The target here is a DUF1905 domain-containing protein from Pseudomonadota, and the binder is a nanobody, a small single-domain antibody fragment. Everything below, structures and binding outcomes alike, was computed from modelled interfaces, not measured at the bench. Residues are numbered sequentially along each chain shown.

Target sequence: MRASIASSGTQSVYRFRAKLWRWSAGKTAWYFITLPAKVSREVRLVDAGPRRTGFGSLRVEVTLGSSTWQTSIFPSAPLKAYLLPVKAQVRKKEGLLEGRQMNVQLVVRRGG

Starting nanobody: EVQLVESGGGLVQAGGSLRLSCVASGITEPTYYRAWYRQPPGNERDWVATIIVEITYYADSVKGRFTVSRDNAKNTLYLQMNSLEPEDTATYYCWDNEDRIWGQGTLVTVSS

In silico complex, binder last:
């Protein structure tokens, strides 16, 4: 679901369900949520500026269970979607496991 | 608190090579998104290279000459710089996207 923020035209709120998955590289692993295709297309429009000075990513505020934190989402060409990292602190606090459906809220603020 | 410390800069003749290192401390797990930026004297900070998990991205000006890599066991990000040109002269900075932290920088001077 997408909602407009009545108090600001620079903020968008997305709510969706998604599953946690693991990306392993050697003996190291990271955990991500893939944004649904519809949400990914919406956030890509927000991220559509030129990339003259760096690799694109969008800073977001994420709410998942009782945790709210700041992180960045970034595009994945192979998945044609944005990825949301979920750090160990949040995974432990919320008891998150691979494959578990979760309710996710993202707040996206368009900066520069 | 996360801290990033770059090293490996110095004076090198055109055509030479250097390897920069960025050691991270104060982290509880390897971050997925690290990058190198550089700031030429009197100019803005420019993006150089990014590594996301295992996937690498490069600015056009350094493709084929620079290689970013990481050693997660040592929490270290590397930038191998080959075929250096005077235009590569800059202070090189390590960037942690999750915590939005810059390192102190390491100066690279390429003489003709």
């Amino acid at each position: 679901m997408r909602a407009s923020i009545a108090s600001s035209g620079t903020q968008s709120v997305y709510r969706f369900r998604a599953k946690l998955w693991r990306w392993s590289a050697g003996k190291t692993a990271w955990y991500f949520i893939t944004l649904p295709a519809k949400v990914s297309r919406e956030v890509r429009l927000v991220d559509a500026g030129p990339r003259r000075t760096g690799f694109g990513s969008l800073r977001v505020e994420v709410t998942l269970g009782s945790s709210t934190w700041q992180t960045s989402i970034f595009p994945s060409a192979p998945l044609k979607a944005y990825l949301l990292p979920v750090k160990a602190q949040v995974r432990k606090k919320e008891g998150l496991l691979e494959g578990r459906q979760m309710n996710v809220q993202l707040v996206v603020r368009r900066g520069g | 608190e996360v801290q990033l410390v770059e090293s490996g800069g110095g004076l090198v003749q055109a055509g030479g090579s250097l390897r920069l290192s960025c050691v991270a401390s104060g982290i509880t797990e390897p971050t997925y998104y690290r990058a190198w930026y550089r700031q030429p004297p009197g100019n803005e900070r420019d993006w150089v290279a990014t590594i996301i998990v295992e996937i690498t991205y490069y600015a056009d000006s350094v493709k084929g000459r620079f290689t970013v890599s990481r050693d997660n066991a040592k929490n270290t990000l590397y930038l191998q710089m080959n075929s250096l040109e005077p235009e590569d002269t800059a202070t090189y900075y390590c960037w942690d996207n999750e915590d939005r932290i810059w390192g102190q920088g390491t100066l690279v001077t390429v003489s003709s």

In its modelled pose, the starting nanobody lay across a largely aromatic patch of the target. In CDR1, the binder's Y32 packed on the target's W30, F32, F74 and P85 and hydrogen-bonded to the backbone of S72, while Y33 sat on F55. CDR2 continued the greasy contact: I52 touched F55 and F74, V53 covered W23, W30 and F32, and I55 rested on W23. The rim was more polar. E29 bonded to the backbone of A88, and in CDR3 N97 bonded to S72 while R100 sat close to R59, another positive charge. Each design below changed the parent sequence, meaning the best version so far.

The first design carried Y33W and T50R. With both swaps on board, the nanobody's engagement with the target was predicted to be preserved, at about the parent's level. W33 spread over F55, S57, S72 and F74, but lost the tyrosine's bond to the F55 backbone. R50 still packed on F55, as T50 had. The broader aromatic contact may have offset the lost bond. With no predicted gain, the parent sequence stayed as it was.

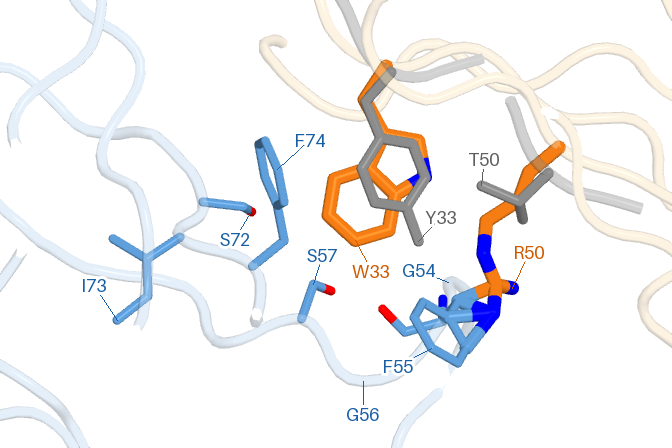
Y33W and T50R in close-up, with the old side chains in gray, the new ones orange, and target residues including F55, S57, S72 and F74 in blue. Dashes in these pictures mark polar contacts in a single prediction; some don't hold up in repeat predictions, and the text doesn't count them.

Next came Y32K with Y33R. Benchmarked against the parent sequence, this variant was predicted to rank far lower for binding. The two tyrosines had covered W30, F32, F74, P85 and F55; the model gave no reliable placement for their replacements, so the new contacts can't be read. Long, charged side chains probably suit this aromatic surface poorly. The parent sequence was kept.

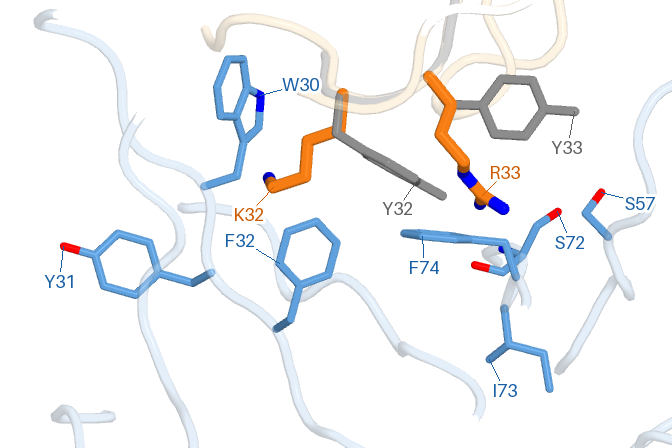
Y32K and Y33R laid onto the earlier design's pose, near target residues W30, F32, S57, S72 and F74.

Y32L was then paired with N97K. Against the target, this design was predicted to perform far worse than the parent sequence. L32 still packed on W30, F32 and P85, but lost F74 and the bond to the S72 backbone. K97 swapped N97's bond to S72 for packing there, and its backbone bonded to R59. Placing a positive side chain near R59 may have hurt, though the pair can't be separated. Neither swap was carried forward.

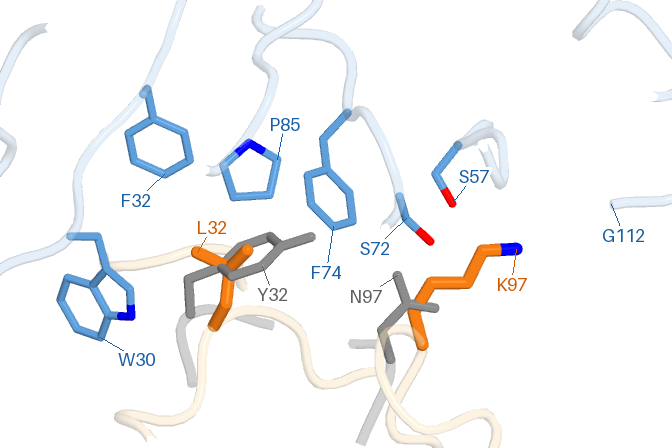
Y32L and N97K, with target residues W30, F32, S72, F74 and P85 among those drawn.

The following design combined Y57F and N97L. Once the nanobody took on both, its engagement with the target was predicted to be badly impaired. In the parent, Y57 packed on F55 and N97 bonded to S72. Neither new side chain had a trustworthy modelled position, but leucine can't make a side-chain hydrogen bond, which is a likely part of the loss. The parent sequence was unchanged.

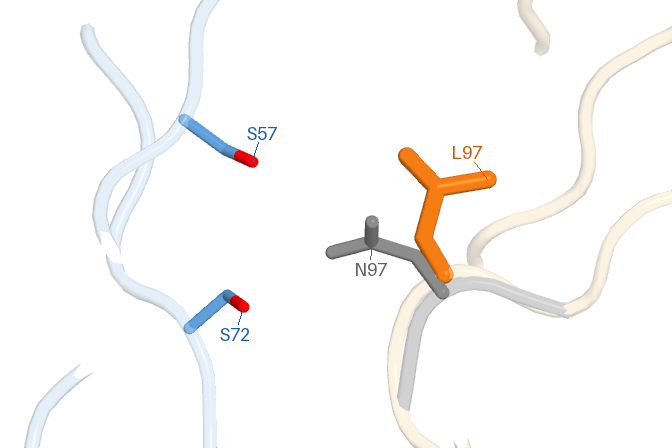
N97L laid onto the earlier design's pose, beside target residues S57 and S72.

T31L and R100W went in together. Benchmarked against the parent sequence, the variant was predicted to rank about equally for binding. Residue 31 only grazed W30 before and after. W100 kept packing on R59 while removing the like charge beside it, yet that brought no clear predicted benefit. Nearby, Y32 exchanged its S72 bond and F74 packing for bonds to the backbones of Y31 and V86. The parent sequence held its place.

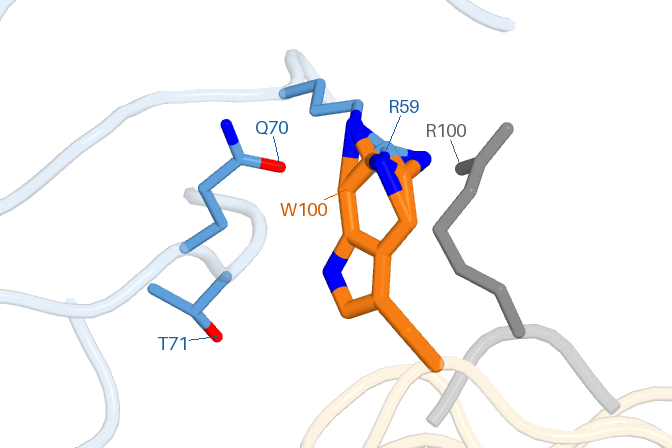
R100W, with target residues R59, Q70 and T71.

In CDR2, I52A was joined by E54S. Against the target, this design was predicted to perform worse than the parent sequence. A52 kept F74 but let go of F55; S54 packed on W23, but lost the glutamate's hydrogen bond to W23 and its contact with A25. Trimming two side chains probably left less surface in contact, though their shares can't be told apart. Both swaps were dropped.

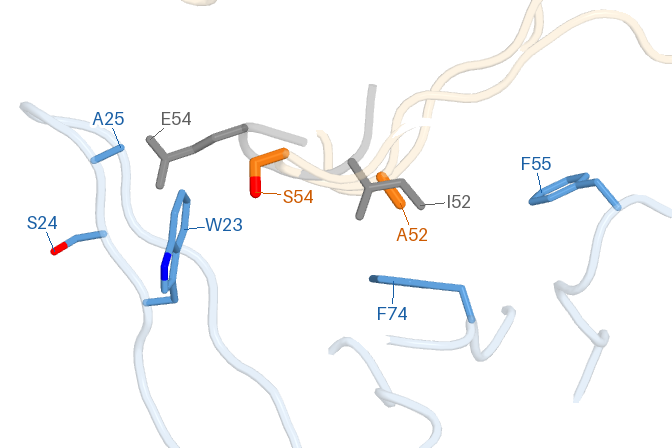
I52A and E54S, surrounded by target residues W23, S24, A25, F55 and F74.

Then I52V was tried with N97D. With these two swaps, the nanobody's engagement with the target was predicted to be enhanced. V52 kept F74 and lost F55. D97 kept the bond to S72, formed a salt bridge with R59, and added a backbone bond to the same arginine. The new pairing of opposite charges is the likeliest source of the gain, but no design tested either swap alone. This version became the new parent sequence, with V52 and D97 in place.

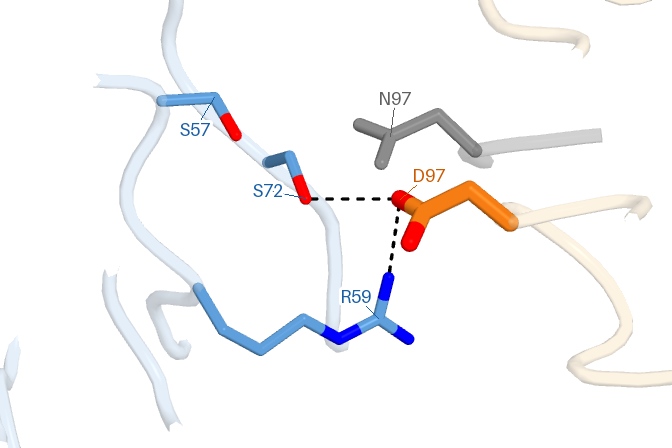
N97D, with target residues S57, R59 and S72.

On that new parent, E29Q was combined with Y57F. Benchmarked against the parent sequence, the variant was predicted to rank lower for binding. E29 had packed on K87 and A88 and bonded to the backbones of A88 and Q89; Q29 kept only its A88 contacts. F57 still packed on F55, but lost the bond to the P75 backbone. Each swap removed a useful polar feature, a charge near K87 or a hydroxyl, and either could have contributed. The parent sequence stood.

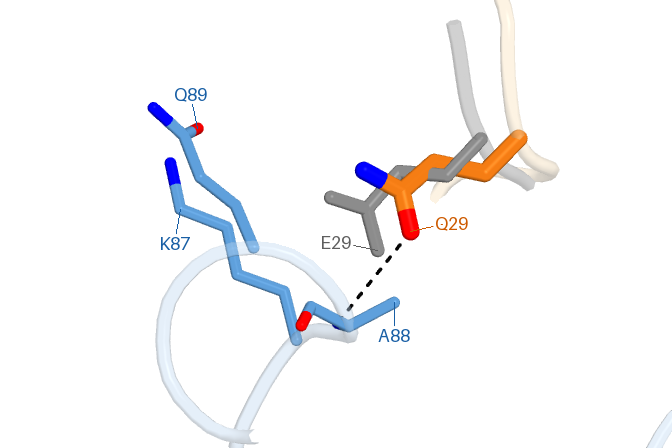
E29Q, beside target residues K87, A88 and Q89.

T50D and D97Q were next. Against the target, this design was predicted to perform far worse than the parent sequence. Q97 kept only a backbone bond to R59, losing both the salt bridge and the bond to S72. D50 hardly made contact with F55, where T50 had packed. E29 gained a salt bridge with R91, evidently not enough to compensate. Losing the negative charge opposite R59 is a likely cause, with D50 a possible partner. D97 remained in the parent.

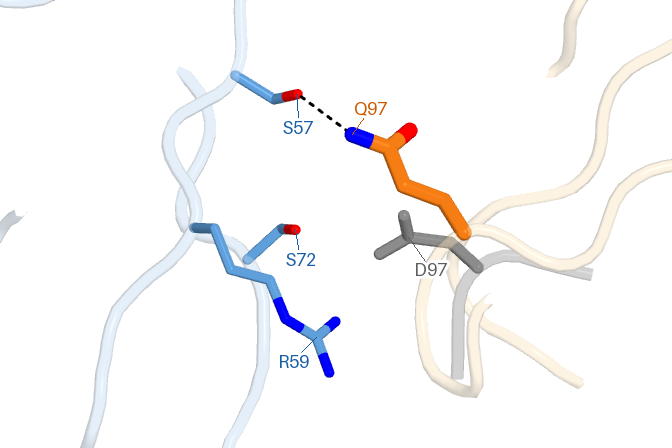
D97Q, with target residues S57, R59 and S72.

Back in CDR1, T31S came with Y32D. With both in place, the nanobody's engagement with the target was predicted to be severely impaired. S31 had no lasting contact, but T31 had made little to begin with. D32 formed a salt bridge with K87 and still touched W30, yet lost F32, P85 and the bonds to the Y31 and V86 backbones. One new charge pair probably couldn't replace a broad aromatic contact. The parent sequence was retained.

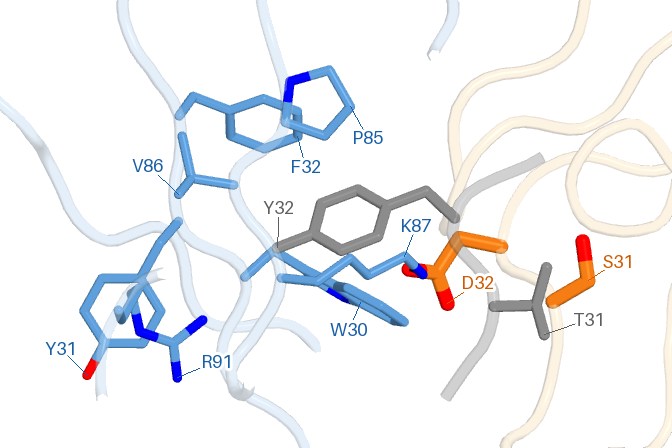
Y32D and T31S, with target residues W30, F32, P85, V86 and K87 among those drawn.

A gentler pair followed, E29D and V53A. Benchmarked against the parent sequence, the variant was predicted to rank about equally for binding. A53 still reached W23, W30 and F32. D29 kept its packing on A88 but lost K87 and the backbone bonds, and E98 lost its contacts with K87. Elsewhere, N72 gained a bond to T28. Those gains and losses may have balanced out. The parent sequence was not replaced.

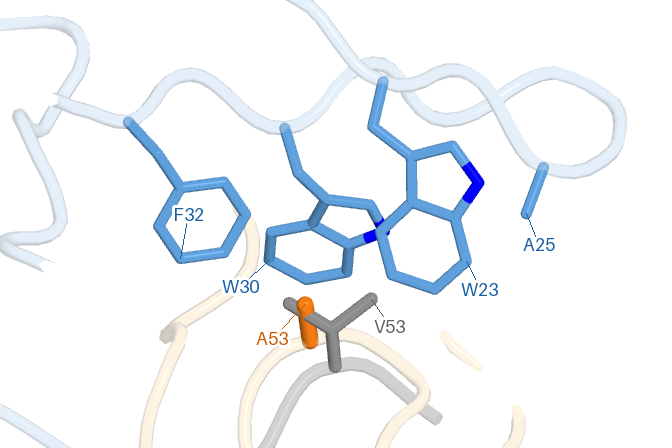
V53A, facing target residues W23, A25, W30 and F32.

T50L and D97S were then tested. Against the target, this design was predicted to perform far worse than the parent sequence. L50 gained contact with F74 while keeping F55, but S97 held only a backbone bond to R59, and the salt bridge and S72 bond vanished. Y33 also lost F55. Serine has no charge to offer R59, which probably mattered more than leucine's extra packing. Both swaps were set aside.

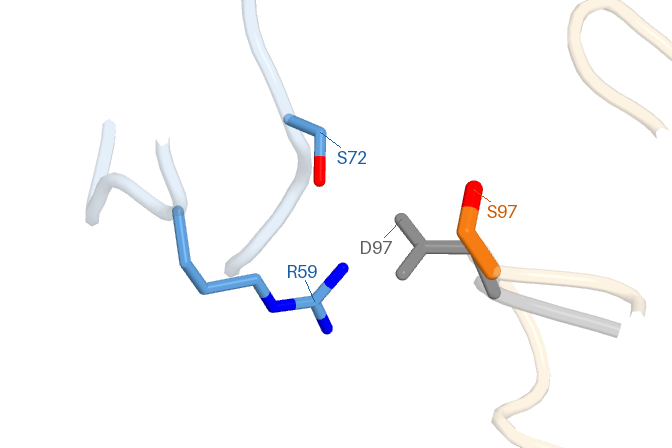
D97S, with target residues R59 and S72.

Y32E was paired with Y33F. Once the nanobody carried both, its engagement with the target was predicted to be greatly impaired. E32 held on to W30, F32 and P85 and gained a salt bridge with K87, but lost the backbone bonds to Y31 and V86. F33 kept F55 while trading S72 and F74 for S57. Giving up the aromatic ring at 32 is a plausible reason, though the contacts alone don't fully explain so large a drop. The parent stayed put.

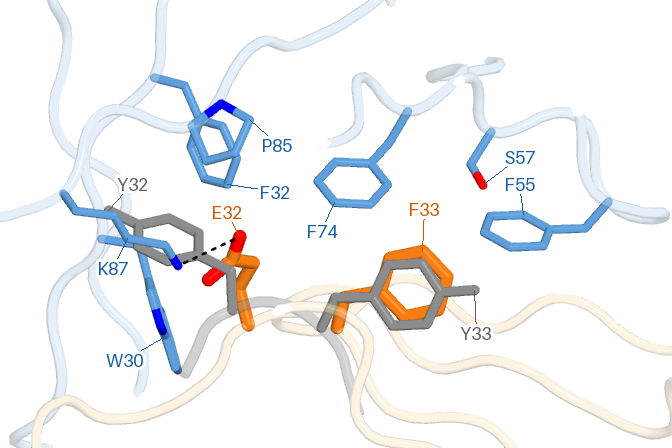
Y32E and Y33F, with target residues W30, F32, F55, F74, P85 and K87 among those drawn.

Two conservative swaps came next, I55L and E98D. Benchmarked against the parent sequence, the variant was predicted to rank higher for binding. L55 packed on W23 just as I55 had. D98 kept the salt bridge with K87, though not the packing. Around them, E29 gained its own salt bridge with K87, while D97 lost its backbone bond to R59. The extra charge pairing may have helped, but credit can't be divided between the swaps. L55 and D98 joined V52 and D97 in the new parent sequence.

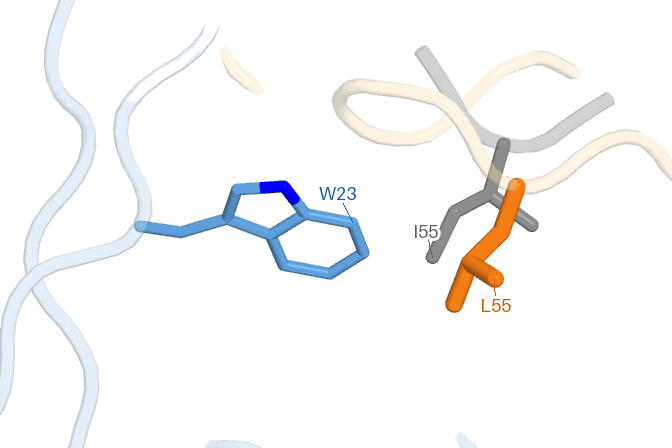
I55L, resting near target residue W23.

P30G and Y32T were introduced together. Against the target, this design was predicted to perform far worse than the parent sequence. G30 lost the proline's packing on T28 and W30, though its backbone bonded to W30 and K87. T32 reached F32, F74 and P85, but lost W30, K87 and both backbone bonds. Replacing a large aromatic side chain with a small one probably cost contact. The parent sequence was kept.

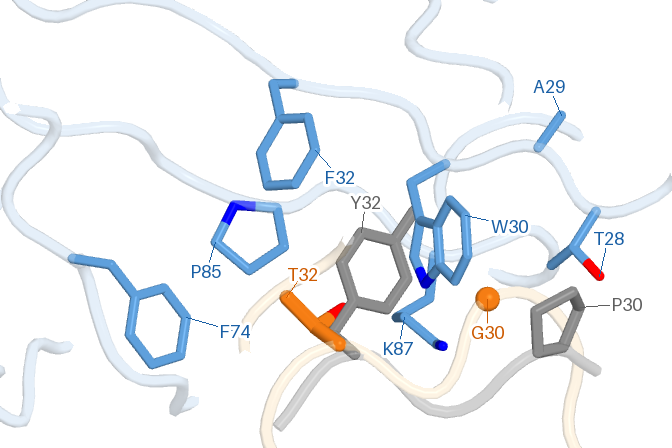
Y32T and P30G, with target residues T28, W30, F32, F74, P85 and K87 among those drawn.

P30Y was combined with Y33R. With these swaps, the nanobody's engagement with the target was predicted to be heavily impaired. Y30 packed on T28 and W30, much as P30 had. R33 bonded to S57 and S72, but abandoned F55 and F74. Swapping aromatic packing for a charged side chain is the likelier problem, although P30Y wasn't tested separately. The parent sequence was left alone.

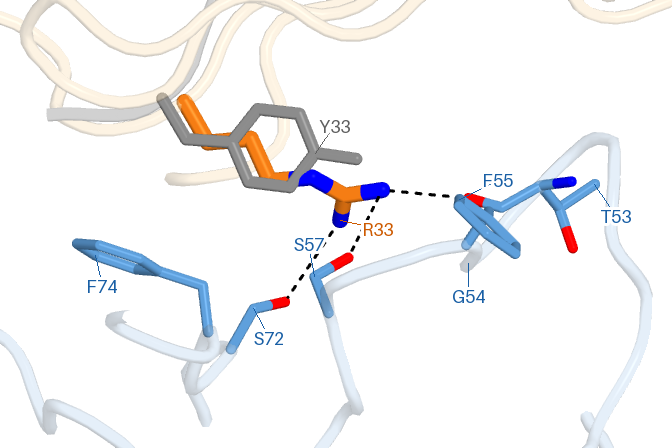
Y33R, with target residues F55, S57, S72 and F74 among those drawn.

The best design overall was therefore the parent carrying I52V, N97D, I55L and E98D, predicted to bind far better than the starting nanobody.

Best design: EVQLVESGGGLVQAGGSLRLSCVASGITEPTYYRAWYRQPPGNERDWVATIVVELTYYADSVKGRFTVSRDNAKNTLYLQMNSLEPEDTATYYCWDDDDRIWGQGTLVTVSS

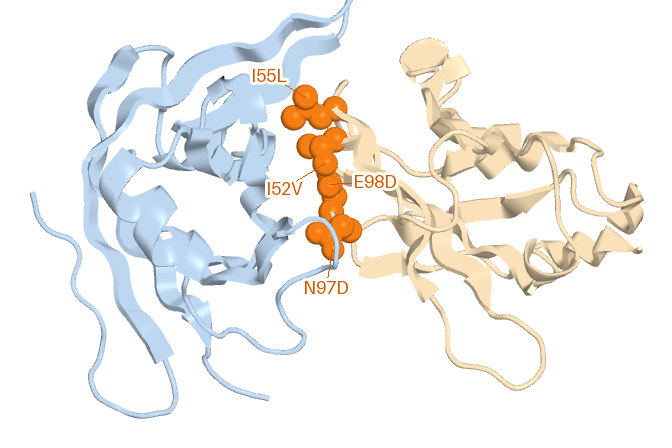
The whole complex, target in pale blue and binder in pale orange, with the side chains that differ from the start shown as orange spheres.

For this target, the predictions favor a binder with an aromatic core and negative charges at its edges. Position 32 wants tyrosine, which covers W30, F32 and P85 and bonds to nearby backbone; lysine, leucine, aspartate, glutamate and threonine all came with large predicted losses, though always alongside another swap. Position 33 also favors an aromatic residue over F55 and F74. Tryptophan was tolerated, both arginine designs fell far behind, and phenylalanine remains unclear because it was tried only with Y32E.

In CDR3, position 97 favors aspartate, which can pair with R59 and bond to S72. Lysine, leucine, glutamine and serine all appeared in much weaker predicted designs. Position 98 suits an acid facing K87, and at 29 an acid looks safer than glutamine. In CDR2, modest nonpolar side chains at 52, 53 and 55 suit the F74 and W23 side of the patch, and Y57 seems worth keeping for its packing on F55 and its bond to the P75 backbone. The things to avoid are positive charge at 33 or 97, loss of the aromatic ring at 32, and the assumption that one new salt bridge will pay for lost aromatic contact.